# Nanobody swaps against a Leptospira DUF3630 family protein

Target, a DUF3630 family protein from Leptospira (possibly one domain of it): MLNKYMEVIISSKSDLVTFNLVAKLLLQNFEIEFISKTNGLDQSYYDFIFQKNKYTLHREHFIGISLLYEIENEDIVQLVKKIKNNILE

Starting nanobody, numbered sequentially along the chain: QVQLVEYGGGSVQAGGYLRLSCVASGSLSIFISAGWYRQAPGKERELVASINSSGRTGYADSVKGRFTISRDNAKNTVYLQMNSLKPEDTAVYYCAAYRPGGANTEYWGQGTQVTVSS

The predicted pose of the binder on its target:
């Protein structure tokens, strides 16, 4: 199966409190803004650009929280490290 | 504009099976996730199964072990295989998908009726 998107798993937790904490960490520690926000009961999708690459912060009730992106890059490492150092697993 | 259309609904006796198809009029690869929802009479719509762009799947507890979501990007189709059907599975089933970064981010099909009789 060919996938357009790469995924890095952030948390197995899928609650909005955890998701909002992750979103806040991104805003506070990186020069980003969310260019699209979609929130539902079961899923949330926050799109942003960092260092010219597009990312989606995704929450899905049964899967958890992840970052999805199209282009392999080294910038993902610093995003993930900052998030994971500051959330409970 | 991409459209989602559900196929495969119908009536079946308890213990039976059905396979739903959600056919996109364009490429499925633009979506970071797709899923199946259902709505029974008098109840709220609920997520049943989801599959993301990396192939990870999630299921509601009520369907785990009985339902399987999958997708075939070559056919632009998302499937829901429903085995060991119960009367409680009776509902209208909707396909939905999410595309980041566009004017329209959420896409929904029209729904297909599944009826499971005792």
């Amino acid at each position: 199966m060919l996938n357009k998107y790469m995924e890095v798993i952030i948390s197995s937790k899928s609650d909005l409190v955890t998701f909002n904490l992750v979103a806040k960490l991104l805003l506070q520690n990186f020069e980003i803004e969310f260019i699209s926000k979609t929130n539902g009961l079961d899923q949330s999708y926050y799109d942003f650009i960092f260092q010219k690459n597009k990312y989606t912060l995704h929450r899905e009730h049964f899967i958890g929280i992840s970052l999805l992106y199209e282009i392999e890059n080294e910038d993902i490492v610093q995003l993930v490290k900052k998030i994971k150092n500051n959330i409970l697993e | 504009q991409v459209q989602l259309v559900e196929y495969g609904g119908g009536s079946v006796q308890a213990g039976g099976y059905l396979r739903l198809s959600c056919v996109a009029s364009g490429s499925l690869s633009i979506f970071i996730s797709a899923g199946w929802y259902r709505q029974a009479p008098g109840k709220e719509r609920e997520l049943v199964a989801s599959i993301n762009s990396s192939g990870r799947t999630g299921y509601a507890d009520s369907v785990k072990g009985r339902f399987t979501i999958s997708r075939d990007n070559a056919k632009n189709t998302v499937y829901l295989q429903m085995n060991s059907l119960k009367p409680e599975d009776t509902a209208v089933y909707y396909c939905a998908a999410y595309r980041p970064g566009g004017a329209n981010t959420e896409y929904w099909g029209q729904g297909t009726q599944v009826t499971v009789s005792s």

All structures and outcomes here come from computational prediction of the binding interface, not from measurement.

## I32V, S53L and N104W

Q: In the nanobody, I32 (CDR1) rests against target Y5, Y45, T56 and L68. S53 (CDR2) touches target Y5 and makes a backbone hydrogen bond to N3, while N104 (CDR3) has no lasting contact. What do I32V, S53L and N104W do together?

A: This variant is expected to be a stronger binder and becomes the parent sequence, the basis for further swaps. The nanobody repositions, trading several hydrogen bonds. V32 keeps target Y5, Y45 and L68, and L53 meets Y5 and M6. W104 lies against target T38, Y45, T56 and L68 and hydrogen-bonds to D47. Its large ring probably helps by covering this partly hydrophobic patch, though this variant alone cannot divide the credit.

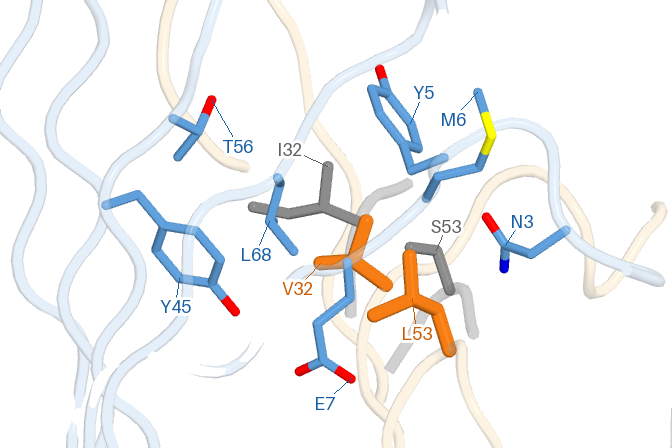
I32V and S53L near target Y5, M6, Y45 and L68, with old side chains gray, new ones orange and target residues blue. Each close-up shows one of several predicted models, with close polar atoms joined by dashes; the text counts only contacts that most of the models share.

## S29V, F31V and N52R

Q: In CDR1, S29 grazes target L2 and N3, and F31 makes no consistent contact. N52 in CDR2 hydrogen-bonds to target E7 and touches I63. How does a variant with S29V, F31V and N52R compare?

A: The swaps are predicted to diminish binding, so the parent sequence stays. V29 reaches target M1, V31 meets N3 and Y5, and R52 forms a salt bridge with E7 and contacts H58 and I63. However, the S33 and S54 hydrogen bonds to target E60 and E7 disappear. The long arginine may disturb its neighbors.

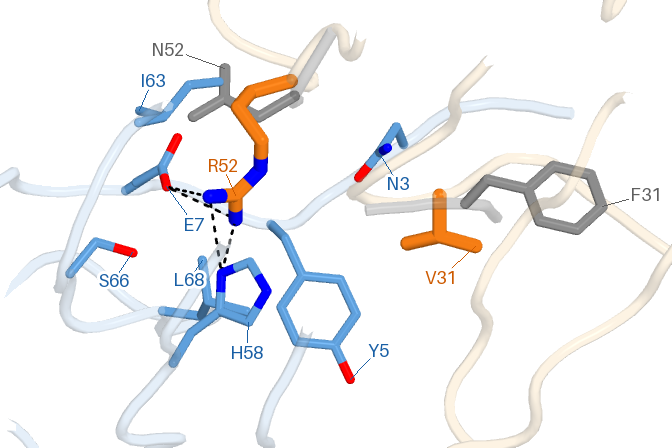
N52R and F31V with target N3, Y5, E7, H58 and I63.

## S33Y, N52F and G58D

Q: S33 in CDR1 hydrogen-bonds to target Q43 and E60, N52 bonds to target E7, and G58 in CDR2 skims target F62 and I63. What follows from S33Y, N52F and G58D?

A: A far weaker binder is expected, and the variant is dropped. No reliable binding arrangement emerges. Enlarging three small residues may crowd the interface, but no single swap can be blamed.

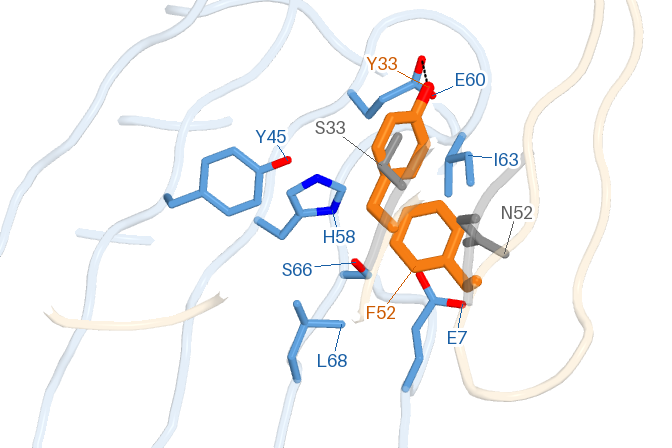
N52F and S33Y with target E7, Y45, E60 and I63.

## S33V, S50L and S54P

Q: S33 bonds to target Q43 and E60. In CDR2, S50 lightly brushes target E60, F62 and I63, and S54 hydrogen-bonds to E7. What happens with S33V, S50L and S54P?

A: Together they are predicted to diminish binding greatly and are discarded. The model cannot place the nanobody with confidence. Losing three hydroxyls beside polar target residues is a plausible cause, and proline may also strain the loop.

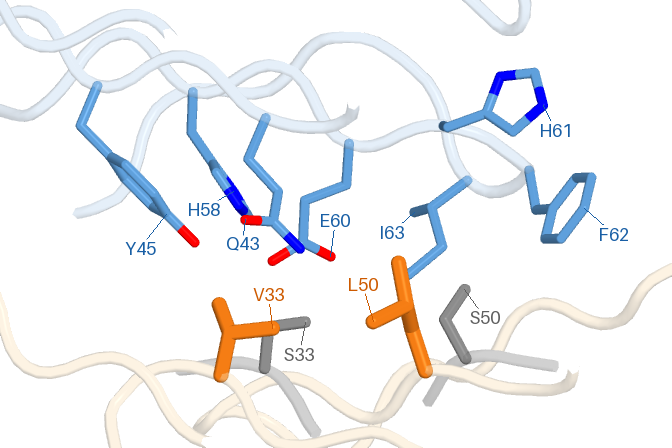
S33V and S50L with target Q43, E60, H61 and F62.

## N52L

Q: The nanobody's N52 bonds to target E7 and touches I63. What does the similarly sized, nonpolar swap N52L do?

A: The variant is expected to be a weaker binder and is not kept. L52 contacts target H58 and I63 but cannot bond to E7. The nanobody moves, and S33 exchanges its bonds to target Q43 and E60 for one to Y45, while framework Y37 loses its bond to target D42. A compact amide seems to suit this acidic site better.

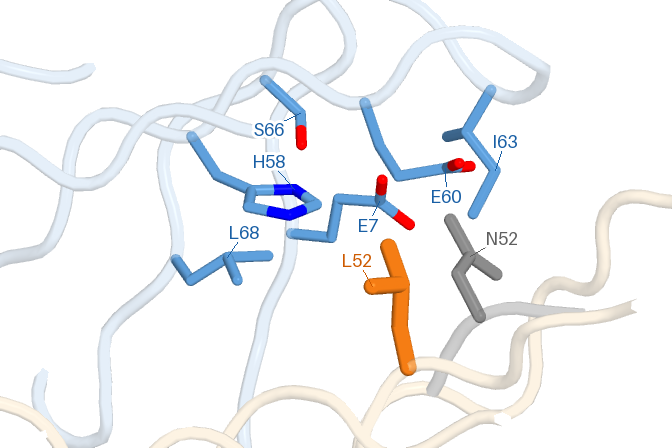
N52L with target E7, H58, E60 and I63.

## S54K

Q: S54 donates a hydrogen bond to target E7. How does S54K, which adds a positive charge, fare?

A: Predicted binding is about the same, and the parent sequence remains. K54 lies against target E7 without a salt bridge. Nanobody N52 gains a bond to target E60, while W104 loses touch with L68, so the changes may cancel.

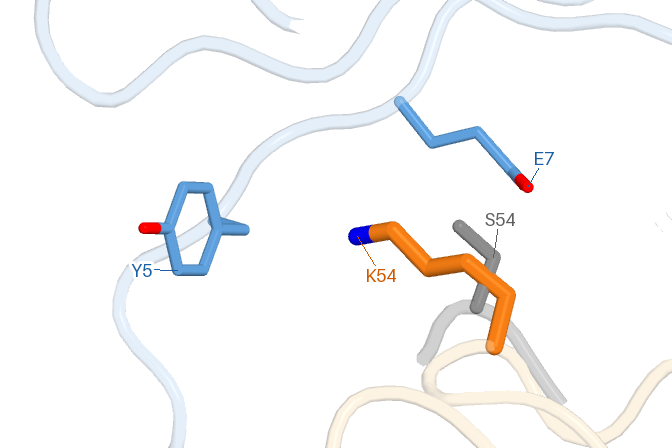
S54K with target Y5 and E7.

## W104N

Q: W104 covers target T38, Y45, T56 and L68 and bonds to D47. What is the effect of W104N, a return to the starting residue?

A: Reverting is predicted to diminish binding, so tryptophan stays. N104 holds no lasting contact, and framework W108 loses target L41. This isolates a contribution from W104, probably because its ring supplies both broad packing and a hydrogen-bond donor.

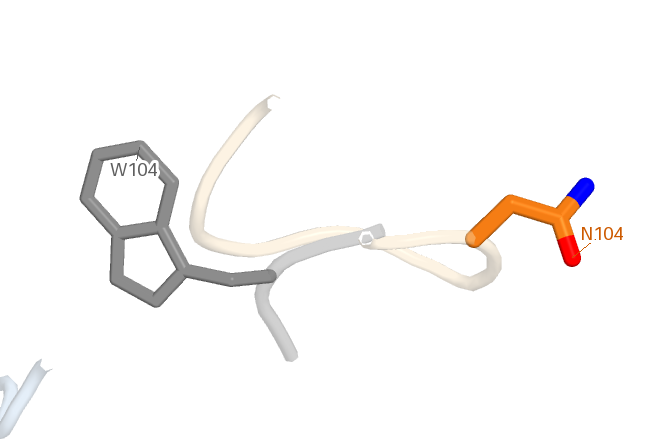
W104N, with the old binder laid onto the new pose and no target residue close enough to draw.

## G58W, Y59L and Y98Q

Q: G58 skims target F62 and I63, its neighbor Y59 grazes F62, and Y98 in CDR3 leans on target Q43 and Y45. What comes of G58W, Y59L and Y98Q?

A: This variant is expected to be a weaker binder and is set aside. Its placement on the target is uncertain. Tryptophan may not fit where glycine sat, though the other swaps could contribute.

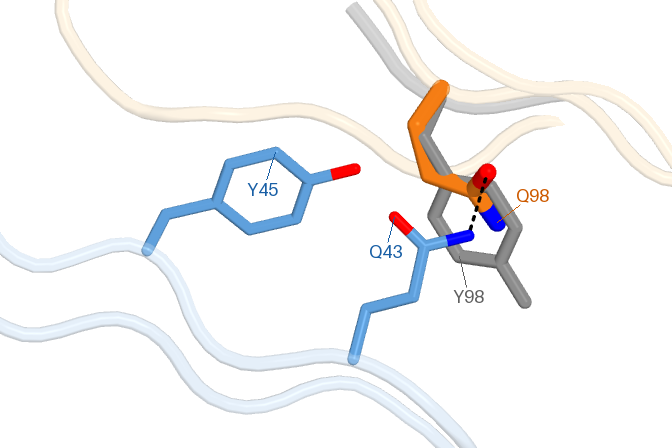
Y98Q with target Q43 and Y45.

## L53N

Q: L53 sits against target Y5 and M6. What does the polar swap L53N do?

A: It is predicted to diminish binding, and leucine is retained. No dependable complex is modelled, so there are no new contacts to explain the result. Leucine's nonpolar packing may help in this parent sequence.

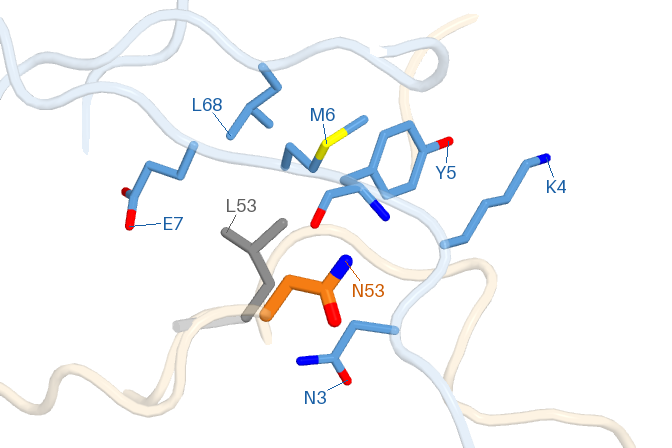
L53N with target N3, Y5, M6 and E7.

## G58S

Q: G58 has only faint contact with target F62 and I63. How does the small swap G58S turn out?

A: The variant is expected to be a much weaker binder and is rejected. The nanobody finds no convincing position. There may be no room for a side chain here, or the backbone may need glycine's flexibility.

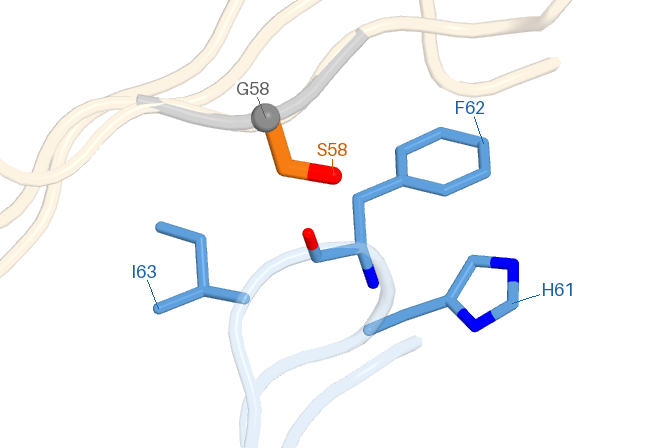
G58S with target H61, F62 and I63, the variant laid onto the earlier design's pose.

## S29N, S50D and G58S

Q: S29 grazes target L2 and N3, S50 brushes E60, F62 and I63, and G58 skims the last two. What about S29N, S50D and G58S together?

A: The trio is predicted to diminish binding sharply and is not carried forward. The complex is again unresolved. G58S alone could account for this, although D50 might also repel target E60.

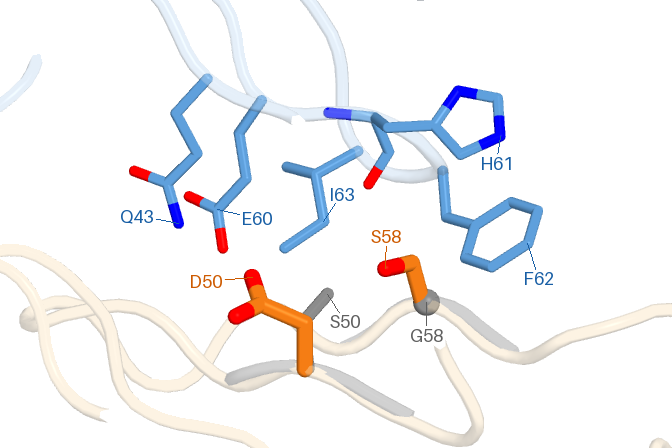
S50D and G58S with target E60, H61, F62 and I63, the variant laid onto the earlier design's pose.

## S29F, L53N and Y98N

Q: S29 lies loosely by target L2 and N3, L53 touches Y5 and M6, and Y98 meets Q43 and Y45. What results from S29F, L53N and Y98N?

A: Binding is expected to be essentially unchanged, so the parent sequence stands. F29 grazes target M1, N53 hydrogen-bonds to N3, and N98 retains Y45. Nanobody N52 also gains a bond to target E60. The cost of L53N evidently depends on context, though the contacts do not show which companion swap offsets it.

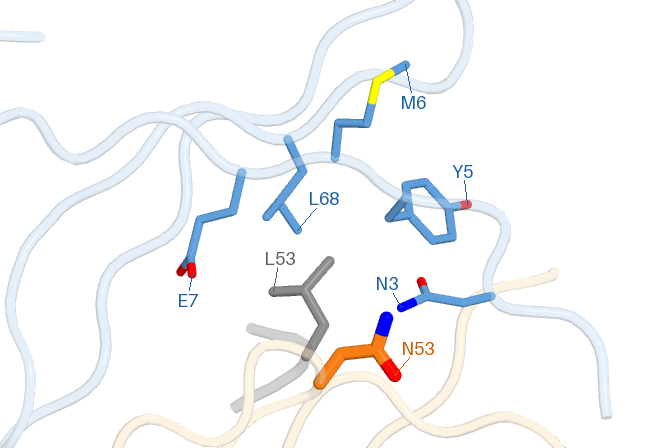
L53N with target N3, Y5, M6 and E7.

## R56Y

Q: R56 in CDR2 rests against target I9. What does R56Y do?

A: The swap is predicted to leave binding roughly level and is not adopted. Y56 touches the same isoleucine, suggesting that packing matters more than charge here. Nanobody S54 adds a backbone bond to target E7, while V32 loses L68.

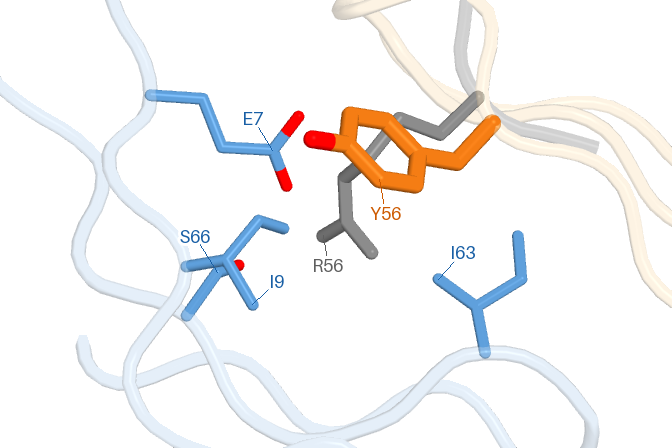
R56Y with target E7, I9 and I63.

## Y59M

Q: Y59 only grazes target F62. How does Y59M compare?

A: Little change in binding is expected, and tyrosine stays. M59 has the same marginal contact, so this side chain probably contributes little.

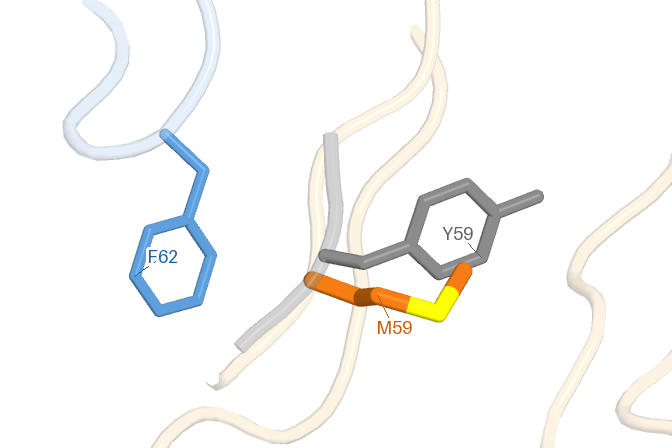
Y59M with target F62.

## G58M

Q: G58 lies just within reach of target F62 and I63. What happens when G58M places a flexible, hydrophobic side chain there?

A: A far weaker binder is expected, so glycine remains. The model settles on no trustworthy arrangement. Every replacement at position 58 has shared this result, which points to a need for glycine itself.

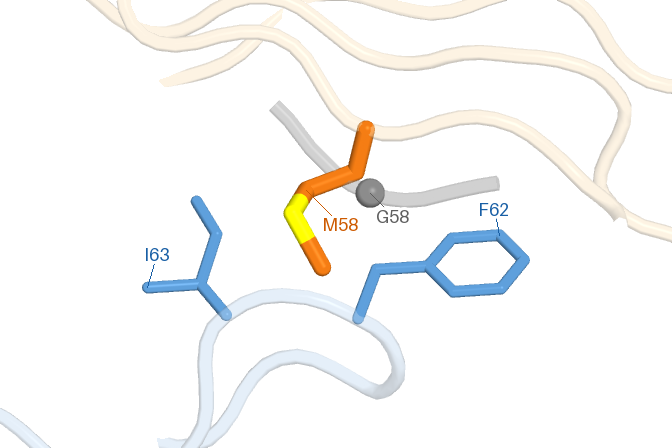
G58M with target F62 and I63.

## S50N

Q: S50 makes only glancing contact with target E60, F62 and I63. What is the effect of S50N?

A: This swap is predicted to boost binding and joins the parent sequence. N50 hydrogen-bonds to the backbone of target H61 and touches I63. Nanobody N52 lets go of I63 and bonds to target E60, while V32 loses L68. The amide probably reaches a backbone partner that serine is too short to engage.

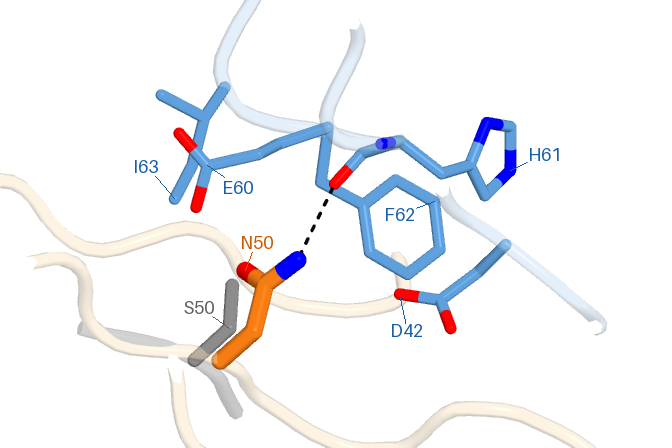
S50N with target E60, H61, F62 and I63.

## P100N

Q: P100 in CDR3 sits against target Y5. How does P100N affect the parent sequence, which now includes N50?

A: The variant is expected to be a stronger binder and becomes the new parent sequence. N100 touches the same tyrosine, so the contacts do not explain the gain. Removing proline may let the loop settle more comfortably.

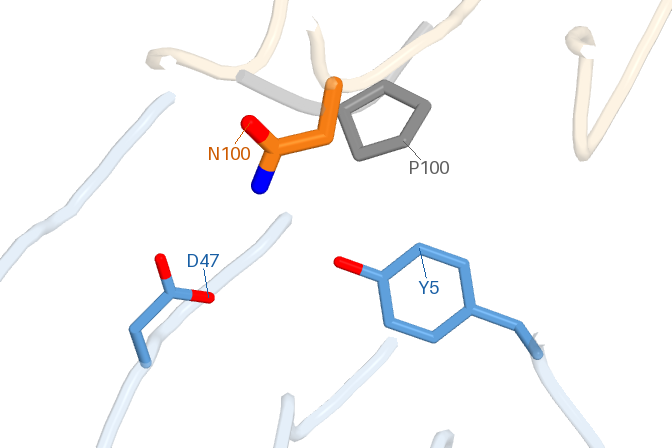
P100N with target Y5 and D47.

## A34V, N52L and Y59F

Q: A34 in CDR1 has no regular target contact, N52 now bonds to target E7 and E60, and Y59 grazes F62. What do A34V, N52L and Y59F do?

A: They are predicted to diminish binding greatly and are left out. V34 and F59 add no contact, and L52 only brushes target H58 and E60. N50 trades target H61 and I63 for a bond to E60, and S33 loses its E60 bond. Disruption of this polar network is the likely cause, consistent with N52L alone, although the other swaps may add to it.

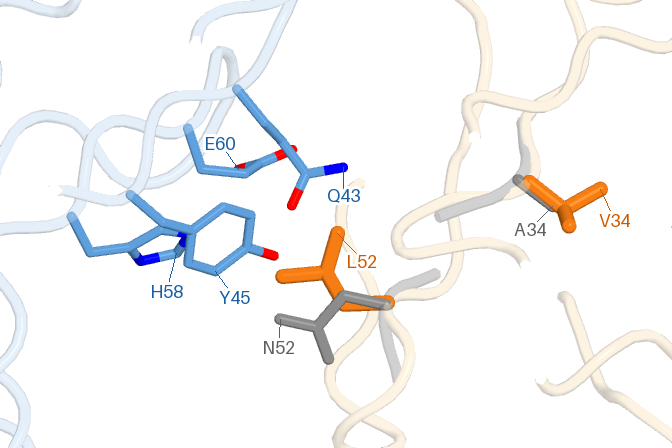
N52L and A34V with target Q43, Y45, H58 and E60, the old binder laid onto the new pose.

## What the target wants from a binder

The best design carries I32V, S50N, S53L, P100N and N104W. It has a confidently modelled interface and is expected to be a far stronger binder than the starting nanobody.

Final sequence: QVQLVEYGGGSVQAGGYLRLSCVASGSLSIFVSAGWYRQAPGKERELVANINLSGRTGYADSVKGRFTISRDNAKNTVYLQMNSLKPEDTAVYYCAAYRNGGAWTEYWGQGTQVTVSS

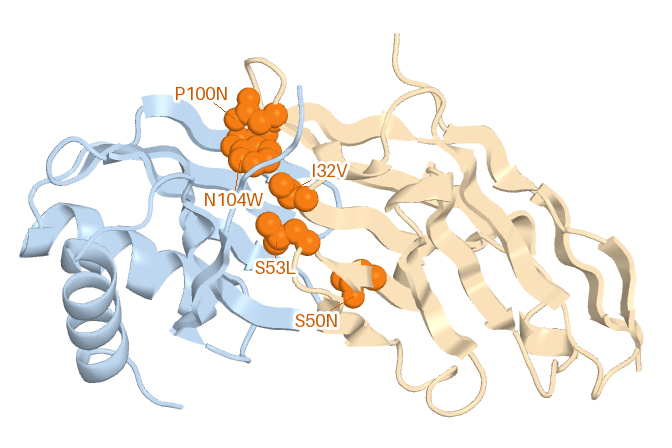
The final complex, with the target pale blue, the binder pale orange and side chains that differ from the start as orange spheres.

The predictions favor a large aromatic residue at nanobody position 104, where tryptophan covers target Y5, T38, Y45, T56 and L68 and bonds to D47. Nanobody V32, L53, Y98 and N100 add packing around target Y5 and Y45, with asparagine preferred to proline at position 100. Framework Y37, L47, A60 and W108, none of them varied, contact target L41, D42, H61 and F62.

Near target E7, Q43, E60 and H61, the predictions favor compact, neutral hydrogen-bonding side chains: S33, N50 and N52. Nanobody positions 54, 56 and 59 appear more tolerant, though the swaps tolerated there bring no gain.

The predictions argue against replacing G58, shrinking W104 to asparagine, or putting nonpolar or bulky residues at position 52. Nonpolar or bulky residues at 33, and leucine or aspartate at 50, also look unfavorable, but appear only alongside other swaps.